A binder for this site on the Mth938-like domain-containing protein faces a mixed chemical problem. The surface combines a strand whose backbone offers hydrogen bonds, hydrophobic side chains from that strand and nearby helices, and a scattering of charges of both signs.

The target sequence is: MKITHYSFGKIVVDGNEYTQDLIVFPDKIFPSWWRKEGHCLCIEDLAEVLKNNVNILVVGTGAYERMRVPASLIEELKQKGIETFVSNTEKAVDLFNQFMDEGKNVAGAFHLTC

The starting binder is a nanobody: DVQLVESGGGLVQPGGSLRLSCAASGRTFSLLTMGWFRQAPGKEREFVVAILPDGSTIDAVSLEGRFTISRDNAKNTVYLQINSLRPEDTAVYYCASSNVLLESLARQAEEYLYWGQGTLVTVSS

The two are predicted to dock like this:
Amino acid sequence: MKITHYSFGKIVVDGNEYTQDLIVFPDKIFPSWWRKEGHCLCIEDLAEVLKNNVNILVVGTGAYERMRVPASLIEELKQKGIETFVSNTEKAVDLFNQFMDEGKNVAGAFHLTC
Amino acid sequence: DVQLVESGGGLVQPGGSLRLSCAASGRTFSLLTMGWFRQAPGKEREFVVAILPDGSTIDAVSLEGRFTISRDNAKNTVYLQINSLRPEDTAVYYCASSNVLLESLARQAEEYLYWGQGTLVTVSS
Repeated sequence: MKITHYSFGKIVVDGNEYTQDLIVFPDKIFPSWWRKEGHCLCIEDLAEVLKNNVNILVVGTGAYERMRVPASLIEELKQKGIETFVSNTEKAVDLFNQFMDEGKNVAGAFHLTC
Repeated sequence: DVQLVESGGGLVQPGGSLRLSCAASGRTFSLLTMGWFRQAPGKEREFVVAILPDGSTIDAVSLEGRFTISRDNAKNTVYLQINSLRPEDTAVYYCASSNVLLESLARQAEEYLYWGQGTLVTVSS
């Protein structure tokens, strides 16, 4: 899985275009990622990540960083064996690709708009 | 877990300079936001300066540029250079790290997951 493009509201993964928030795994995509509270990420929003047994999560908070990721959530994920990094979505895409290039078991959860 | 150990604190005279170091454990140091905070006696902890993985720095506006952060990823170490020291700079200085790579949140202590034990800087004539 490789992300070749990101711009506001659009991402291209393995040549396929997506316009809704998504979670990208090494071998599959969860293409309609909905969150209970759109402005604040919680553990329930990451059920698909937890099912797929990844070691690293990269969260893209939107082009304008509007999605909040509490530090308590990052710590909870760490306790479950998942190291989590949070940035705006453009930088998160770059970091996801870097972990993929290193052969890491990484998921990317991307908010594509604000 | 990240472990952070500060060093370099001590007694200095007003107008002097001091360089603090913070040694970090772990393989992800180069991917972390690193920050310095301080707490003077009887006061709340306050933000001093931070550095993101891309080298961007974020300063506390009120500190007039007297505090400079730098990092050495090869040594897993972050530094705080303090110039033109004043008695009001007397505080315990803390190194902290965050997996949150957002400039807009770098000043907020609650975004930092791991903290050192602190090193005391005393500015006294």

Every structure and outcome here is computed rather than measured, with each variant judged by comparing its modelled interface with that of the running best.

The first variant is L32->R + L101->Q. In the binder's CDR1, L32 grazes target F85, while L101 in CDR3 pairs its backbone with target V86 and rests on S87. Binding-wise, the variant is predicted to be about unchanged, so the starting design stays. R32 forms a salt bridge with target E83, and Q101 keeps the backbone bond but loses the packing. The gain and loss may cancel.

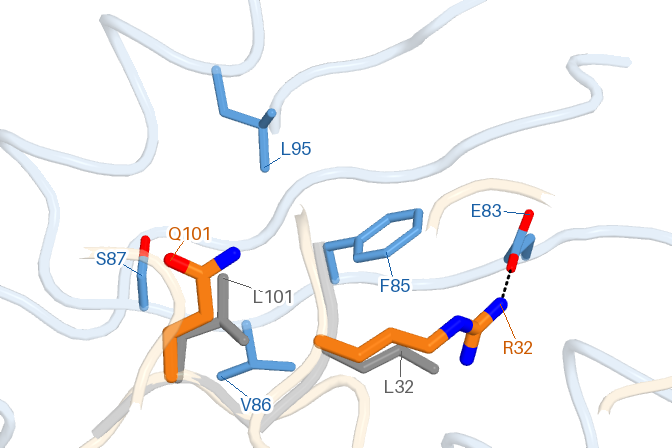
L101->Q and L32->R, with old side chains in gray, new ones in orange, and target E83, F85, V86, S87 and L95 in blue. Each close-up shows one of several predicted models, with close polar atoms joined by dashes; only those that persist from model to model count as bonds in the text.

Next comes L102->I + E111->D, both in CDR3. L102 lies against target E65 and S87, and E111 only brushes target V69. In the model, this variant binds about as strongly as the running best, and it is not kept. I102 makes the same contacts as leucine, as suits a similar side chain, while D111 has no lasting partner.

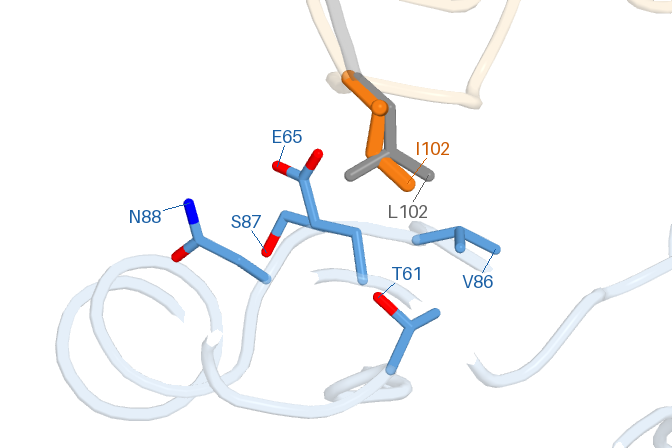
L102->I beside target T61, E65, V86, S87 and N88.

In S104->K + Y114->L, CDR3 gives up a serine that hydrogen-bonds to target E65 and a tyrosine that skims target K78. Given these edits, the binder is expected to bind the target no differently, and neither is retained. K104 bonds to the backbone of target E65, and L114 makes no stable contact. One polar link seems to substitute for another.

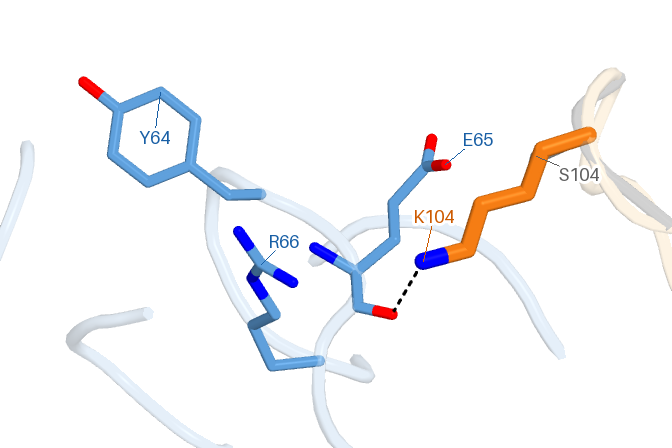
S104->K near target Y64, E65 and R66.

D54->Y + L113->K alters a CDR2 aspartate that forms a salt bridge with target K91 and a CDR3 leucine that leans on target I74. According to the prediction, the pair makes the binder worse at holding the target, so it is dropped. Y54 now packs against target K91, and K113 pairs with target E75. An exposed salt bridge may poorly repay lost hydrophobic contact, though either edit could be responsible.

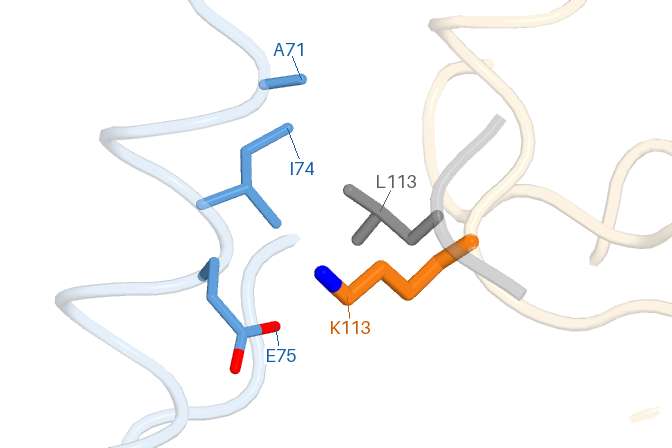
L113->K with target A71, I74 and E75.

N99->Q + L102->H edits the stretch of CDR3 that runs along the target strand. N99 hydrogen-bonds to the backbone of target T84, touches F85 and pairs backbones with V86, while L102 meets target E65 and S87. We'd expect binding to be far weaker than the running best's, and the variant is discarded. No reliable bound arrangement emerges, so there are no new contacts to interpret. Glutamine's extra length may spoil the asparagine's fit, but the histidine could also contribute.

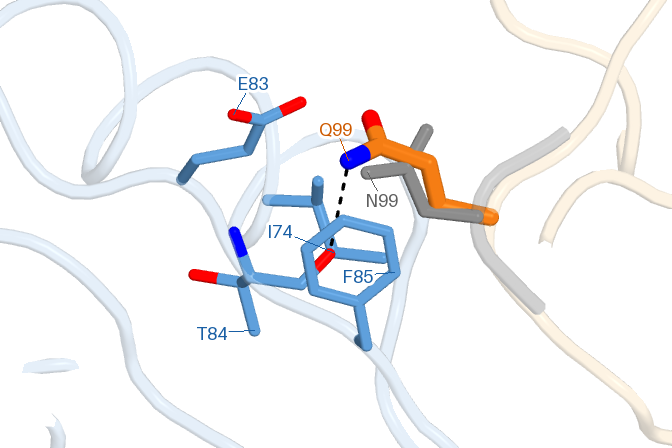
N99->Q with target I74, E83, T84 and F85.

L101->F + L113->Q replaces two CDR3 leucines, the first contacting target V86 and S87, the second target I74. Predicted binding is severely impaired, and both leucines stay. F101 keeps the backbone bond but leaves target S87, while Q113 still reaches target I74. The binder shifts, separating its L31, D54 and L102 from target F99, K91 and E65, respectively, and bringing its E103 near the like-charged target E65. A ring too bulky for position 101 is one possible cause.

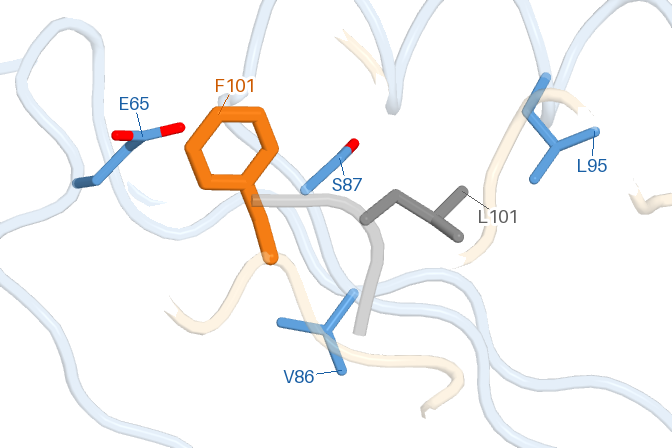
L101->F among target E65, V86, S87 and L95.

With L32->F + D54->L, the starting contacts are a light touch on target F85 and the salt bridge to target K91. This variant is predicted to bind less strongly and is set aside. F32 settles against target F85 and binder N99 gains target I74, but binder T28 loses its contact with F85, and L54 holds nothing. The new ring may merely displace a neighbour while the salt bridge is lost.

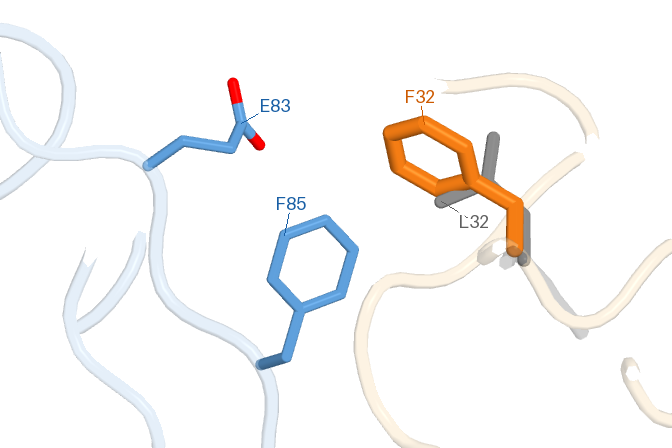
L32->F next to target E83 and F85.

D54->T + Q108->Y changes the same partner of target K91, along with a CDR3 glutamine that has no persistent contact. With these edits, the binder is expected to bind about as well as before, and the running best stands. Neither new residue engages the target consistently. The salt bridge therefore looks dispensable, which suggests that its loss alone does not explain the earlier results at position 54.

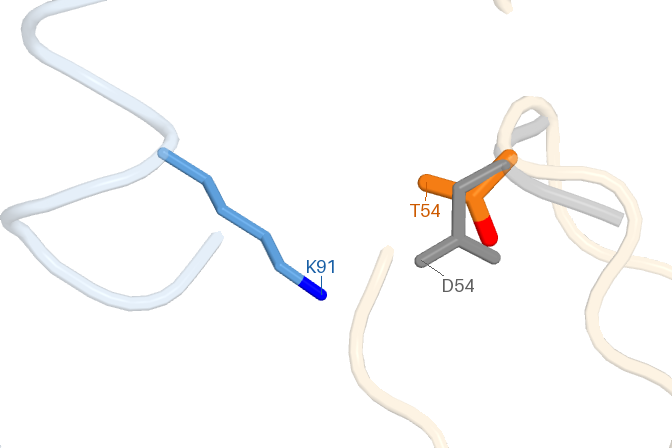
D54->T and target K91.

In T28->R + L105->R, the CDR1 threonine rests on target F85, and the CDR3 leucine has no regular partner. According to the prediction, the two arginines make the binder better at holding the target, and this becomes the running best. R28 lies along target E83, F85 and F99 and forms a salt bridge with E83, while R105 packs against target R68. Each also approaches a positive charge, target K104 and R68 respectively. Arginine's long stem and charged tip plausibly suit an aromatic patch bordered by an acid, although the credit cannot be divided between the edits.

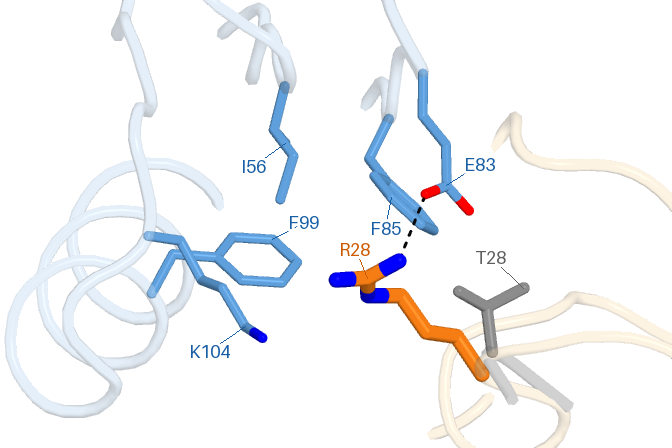
T28->R with target I56, E83, F85, F99 and K104.

L31->A shortens a CDR1 leucine nestled among target F85, L95 and F99. For this variant, we'd expect weaker binding than the running best's, so leucine remains. A31 reaches only F85, and binder L113 loses a contact with target A71. Because this edit comes alone, it is good evidence that the hydrophobic patch needs more than a methyl group to cover it.

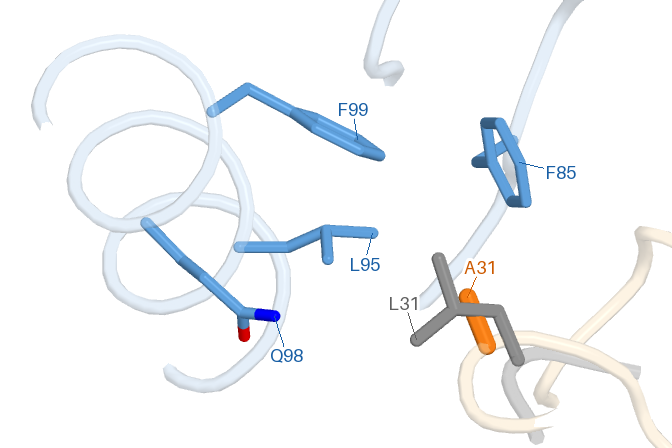
L31->A facing target F85, L95, Q98 and F99.

N99->E puts an acid in place of the asparagine that contacts target T84, F85 and V86. In the model, binding is greatly impaired, and the edit is rejected. E99 preserves the F85 and V86 contacts but loses the hydrogen bond to the T84 backbone. Asparagine's amide can donate a hydrogen to a backbone carbonyl, whereas a carboxylate cannot and is costly to remove from water, which probably explains the drop.

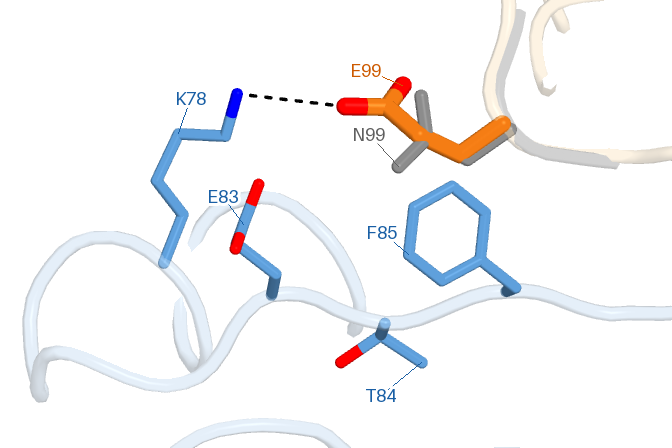
N99->E alongside target K78, E83, T84 and F85.

L31->D + Y114->K exchanges the leucine on target F85, L95 and F99 and a tyrosine that now lies against target K78. The variant is predicted to bind much less strongly and goes no further. D31 retains only F85, K114 has no firm contact, and binder L101 stops packing against target V86. A charge on the hydrophobic patch is a likely cause, though K114 may share the blame.

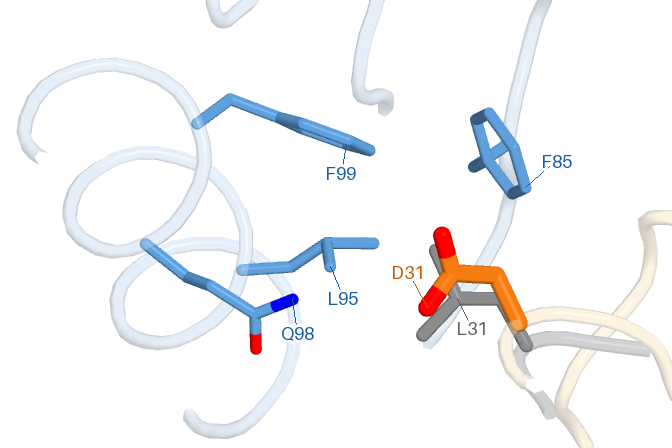
L31->D facing target F85, L95, Q98 and F99.

E103->D + R105->N changes a CDR3 glutamate with no stable contact and the arginine lying beside target R68. Given this pair, the binder is expected to bind the target far worse, so the edits are not adopted. D103 grazes target E65, and N105 loses touch with the target. Lost arginine packing and the meeting of two acids may both matter, but these modest changes do not fully explain so large an effect.

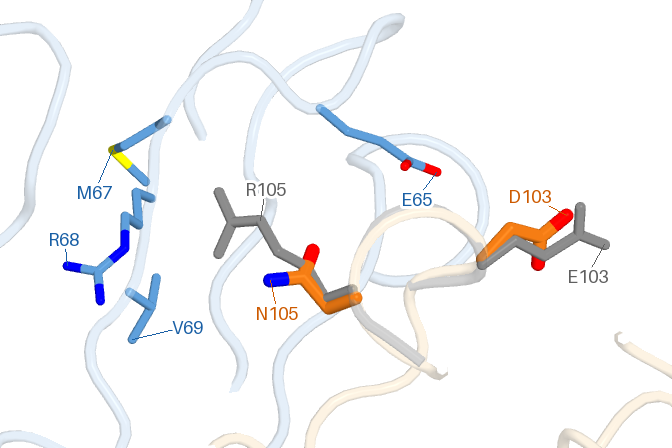
R105->N and E103->D near target E65, M67, R68 and V69.

Y114->Q removes the binder's aromatic ring from its place against target K78. According to the prediction, this makes the binder no better or worse at holding the target, and tyrosine stays. Q114 only brushes K78, so the packing there appears to contribute little.

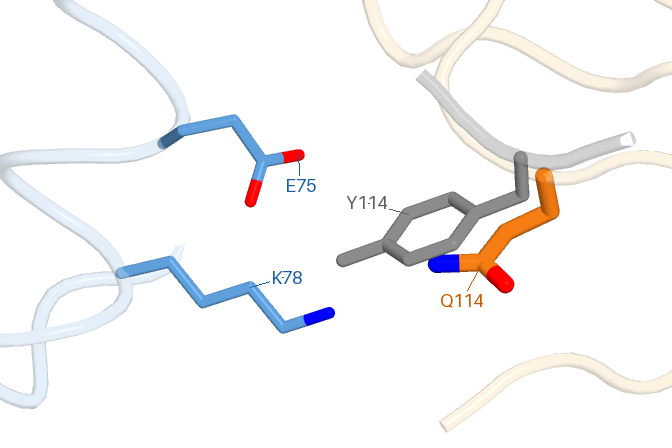
Y114->Q with target E75 and K78.

E111->D now appears alone, shortening a glutamate that lightly touches target V69 and A71. We'd expect binding to be stronger than the running best's, and the edit is carried forward. D111 just skims A71, but binder R105 gains a hydrogen bond to the backbone of target V69 and moves its charge away from R68. Meanwhile, binder L101 loses its packing with target V86, and S104 its bond to target E65. The benefit may run through R105, which was absent when E111->D accompanied L102->I to no effect. An edit's value can depend on its neighbours.

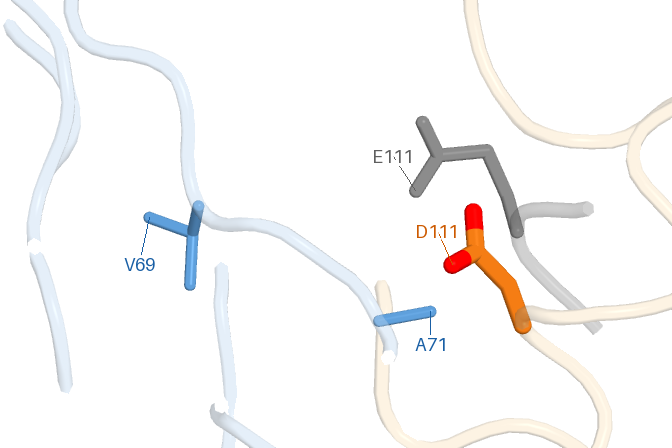
E111->D beside target V69 and A71.

R28->K + N99->Y replaces the arginine spanning target E83, F85 and F99 and the asparagine bonded to the target strand. Binding-wise, the variant is predicted to be heavily impaired, and neither edit is kept. K28 holds the salt bridge and F85 but misses F99. Y99 hydrogen-bonds to target E83, packs against T84 and F85 and still pairs with V86, yet lacks the bond to the T84 backbone. As with glutamate, that missing bond may be decisive, although lysine could add to the loss.

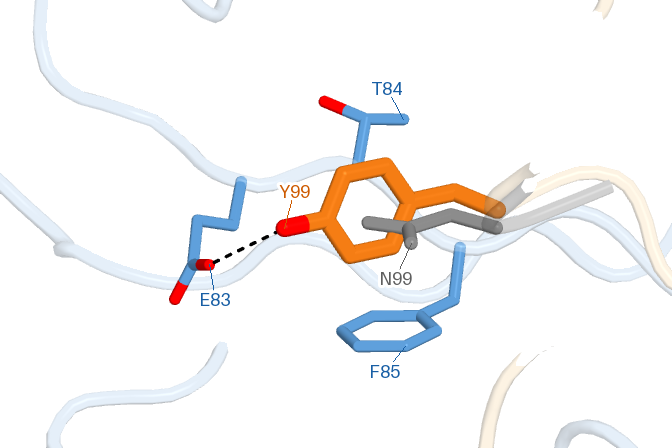
N99->Y against target E83, T84 and F85.

In V100->I + L102->M, the CDR3 valine only just reaches target I74 and V86, and the leucine sits on target E65 and S87. This variant is predicted to bind more strongly, and it takes over as the running best. I100 packs against A71 and I74 on the target helix, while M102 adds target T61 to leucine's contacts. Binder S104 regains its bond to target E65, and R105 again nears the charge of target R68. Slightly longer hydrophobic side chains seem to fill spare room.

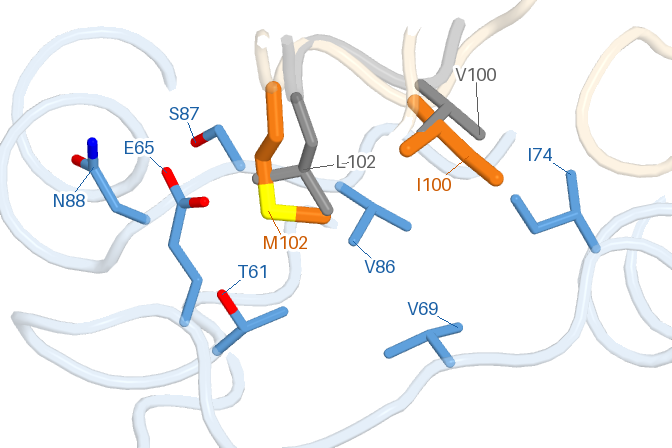
L102->M and V100->I among target T61, E65, I74, V86 and S87.

S56->R + M102->L changes a CDR2 serine with no lasting contact and reverts the methionine that touches target T61, E65 and S87. With these edits, the binder is expected to bind no differently, so the running best holds. R56 sits near the like-charged target K91, L102 loses target T61, and binder S104 loses its hydrogen bond. This hints that I100 supplied much of the preceding gain, though R56 clouds the comparison.

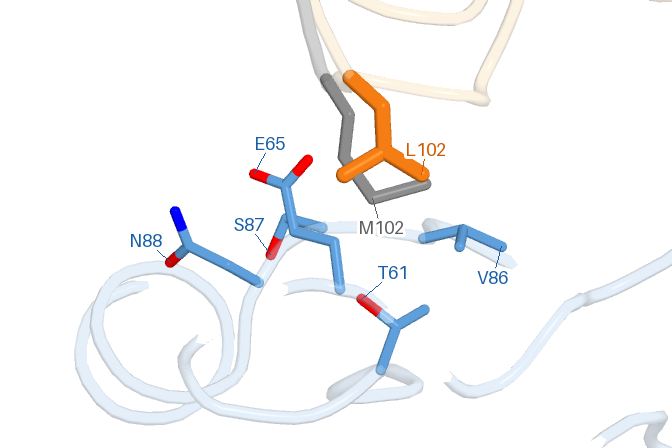
M102->L beside target T61, E65, V86, S87 and N88.

The best design overall carries T28->R + V100->I + L102->M + L105->R + E111->D. It is predicted to bind far better than the start, with a confidently modelled interface.

Its sequence is: DVQLVESGGGLVQPGGSLRLSCAASGRRFSLLTMGWFRQAPGKEREFVVAILPDGSTIDAVSLEGRFTISRDNAKNTVYLQINSLRPEDTAVYYCASSNILMESRARQAEDYLYWGQGTLVTVSS

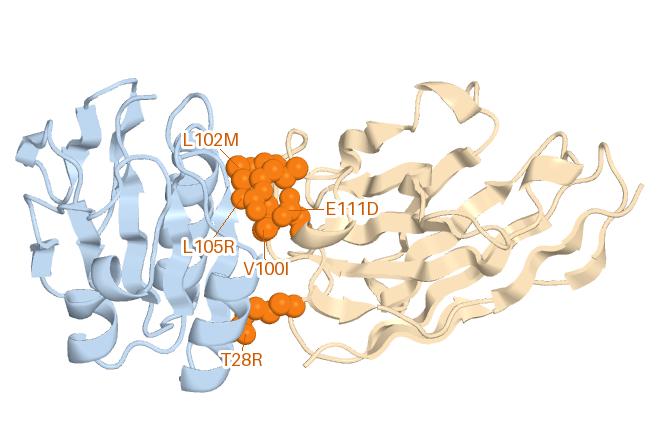
The final complex, with the target in pale blue, the binder in pale orange, and side chains that differ from the start as orange spheres.

The predictions favor a binder whose CDR3 pairs with the backbone of target V86 through positions 99 and 101, with asparagine at 99 also bonding to the target T84 backbone. Around this core they favor fitted hydrophobic side chains: leucine at 31 on target F85, L95 and F99, isoleucine at 100 and leucine at 113 against target I74, leucine at 101, and methionine or leucine at 102.

At the rim, they favor R28 reaching target E83, together with R105 and D111, which in the final model bond to the target V69 backbone and form a salt bridge with target R68, respectively. Binder positions 54, 104 and 114 appear to tolerate some substitutions. The changes to avoid are replacing N99 and making position 31 small or charged. On the less certain evidence of paired edits, it also seems best to avoid a bulky ring at 101, a polar residue at 113, and shortening E103 while giving up R105.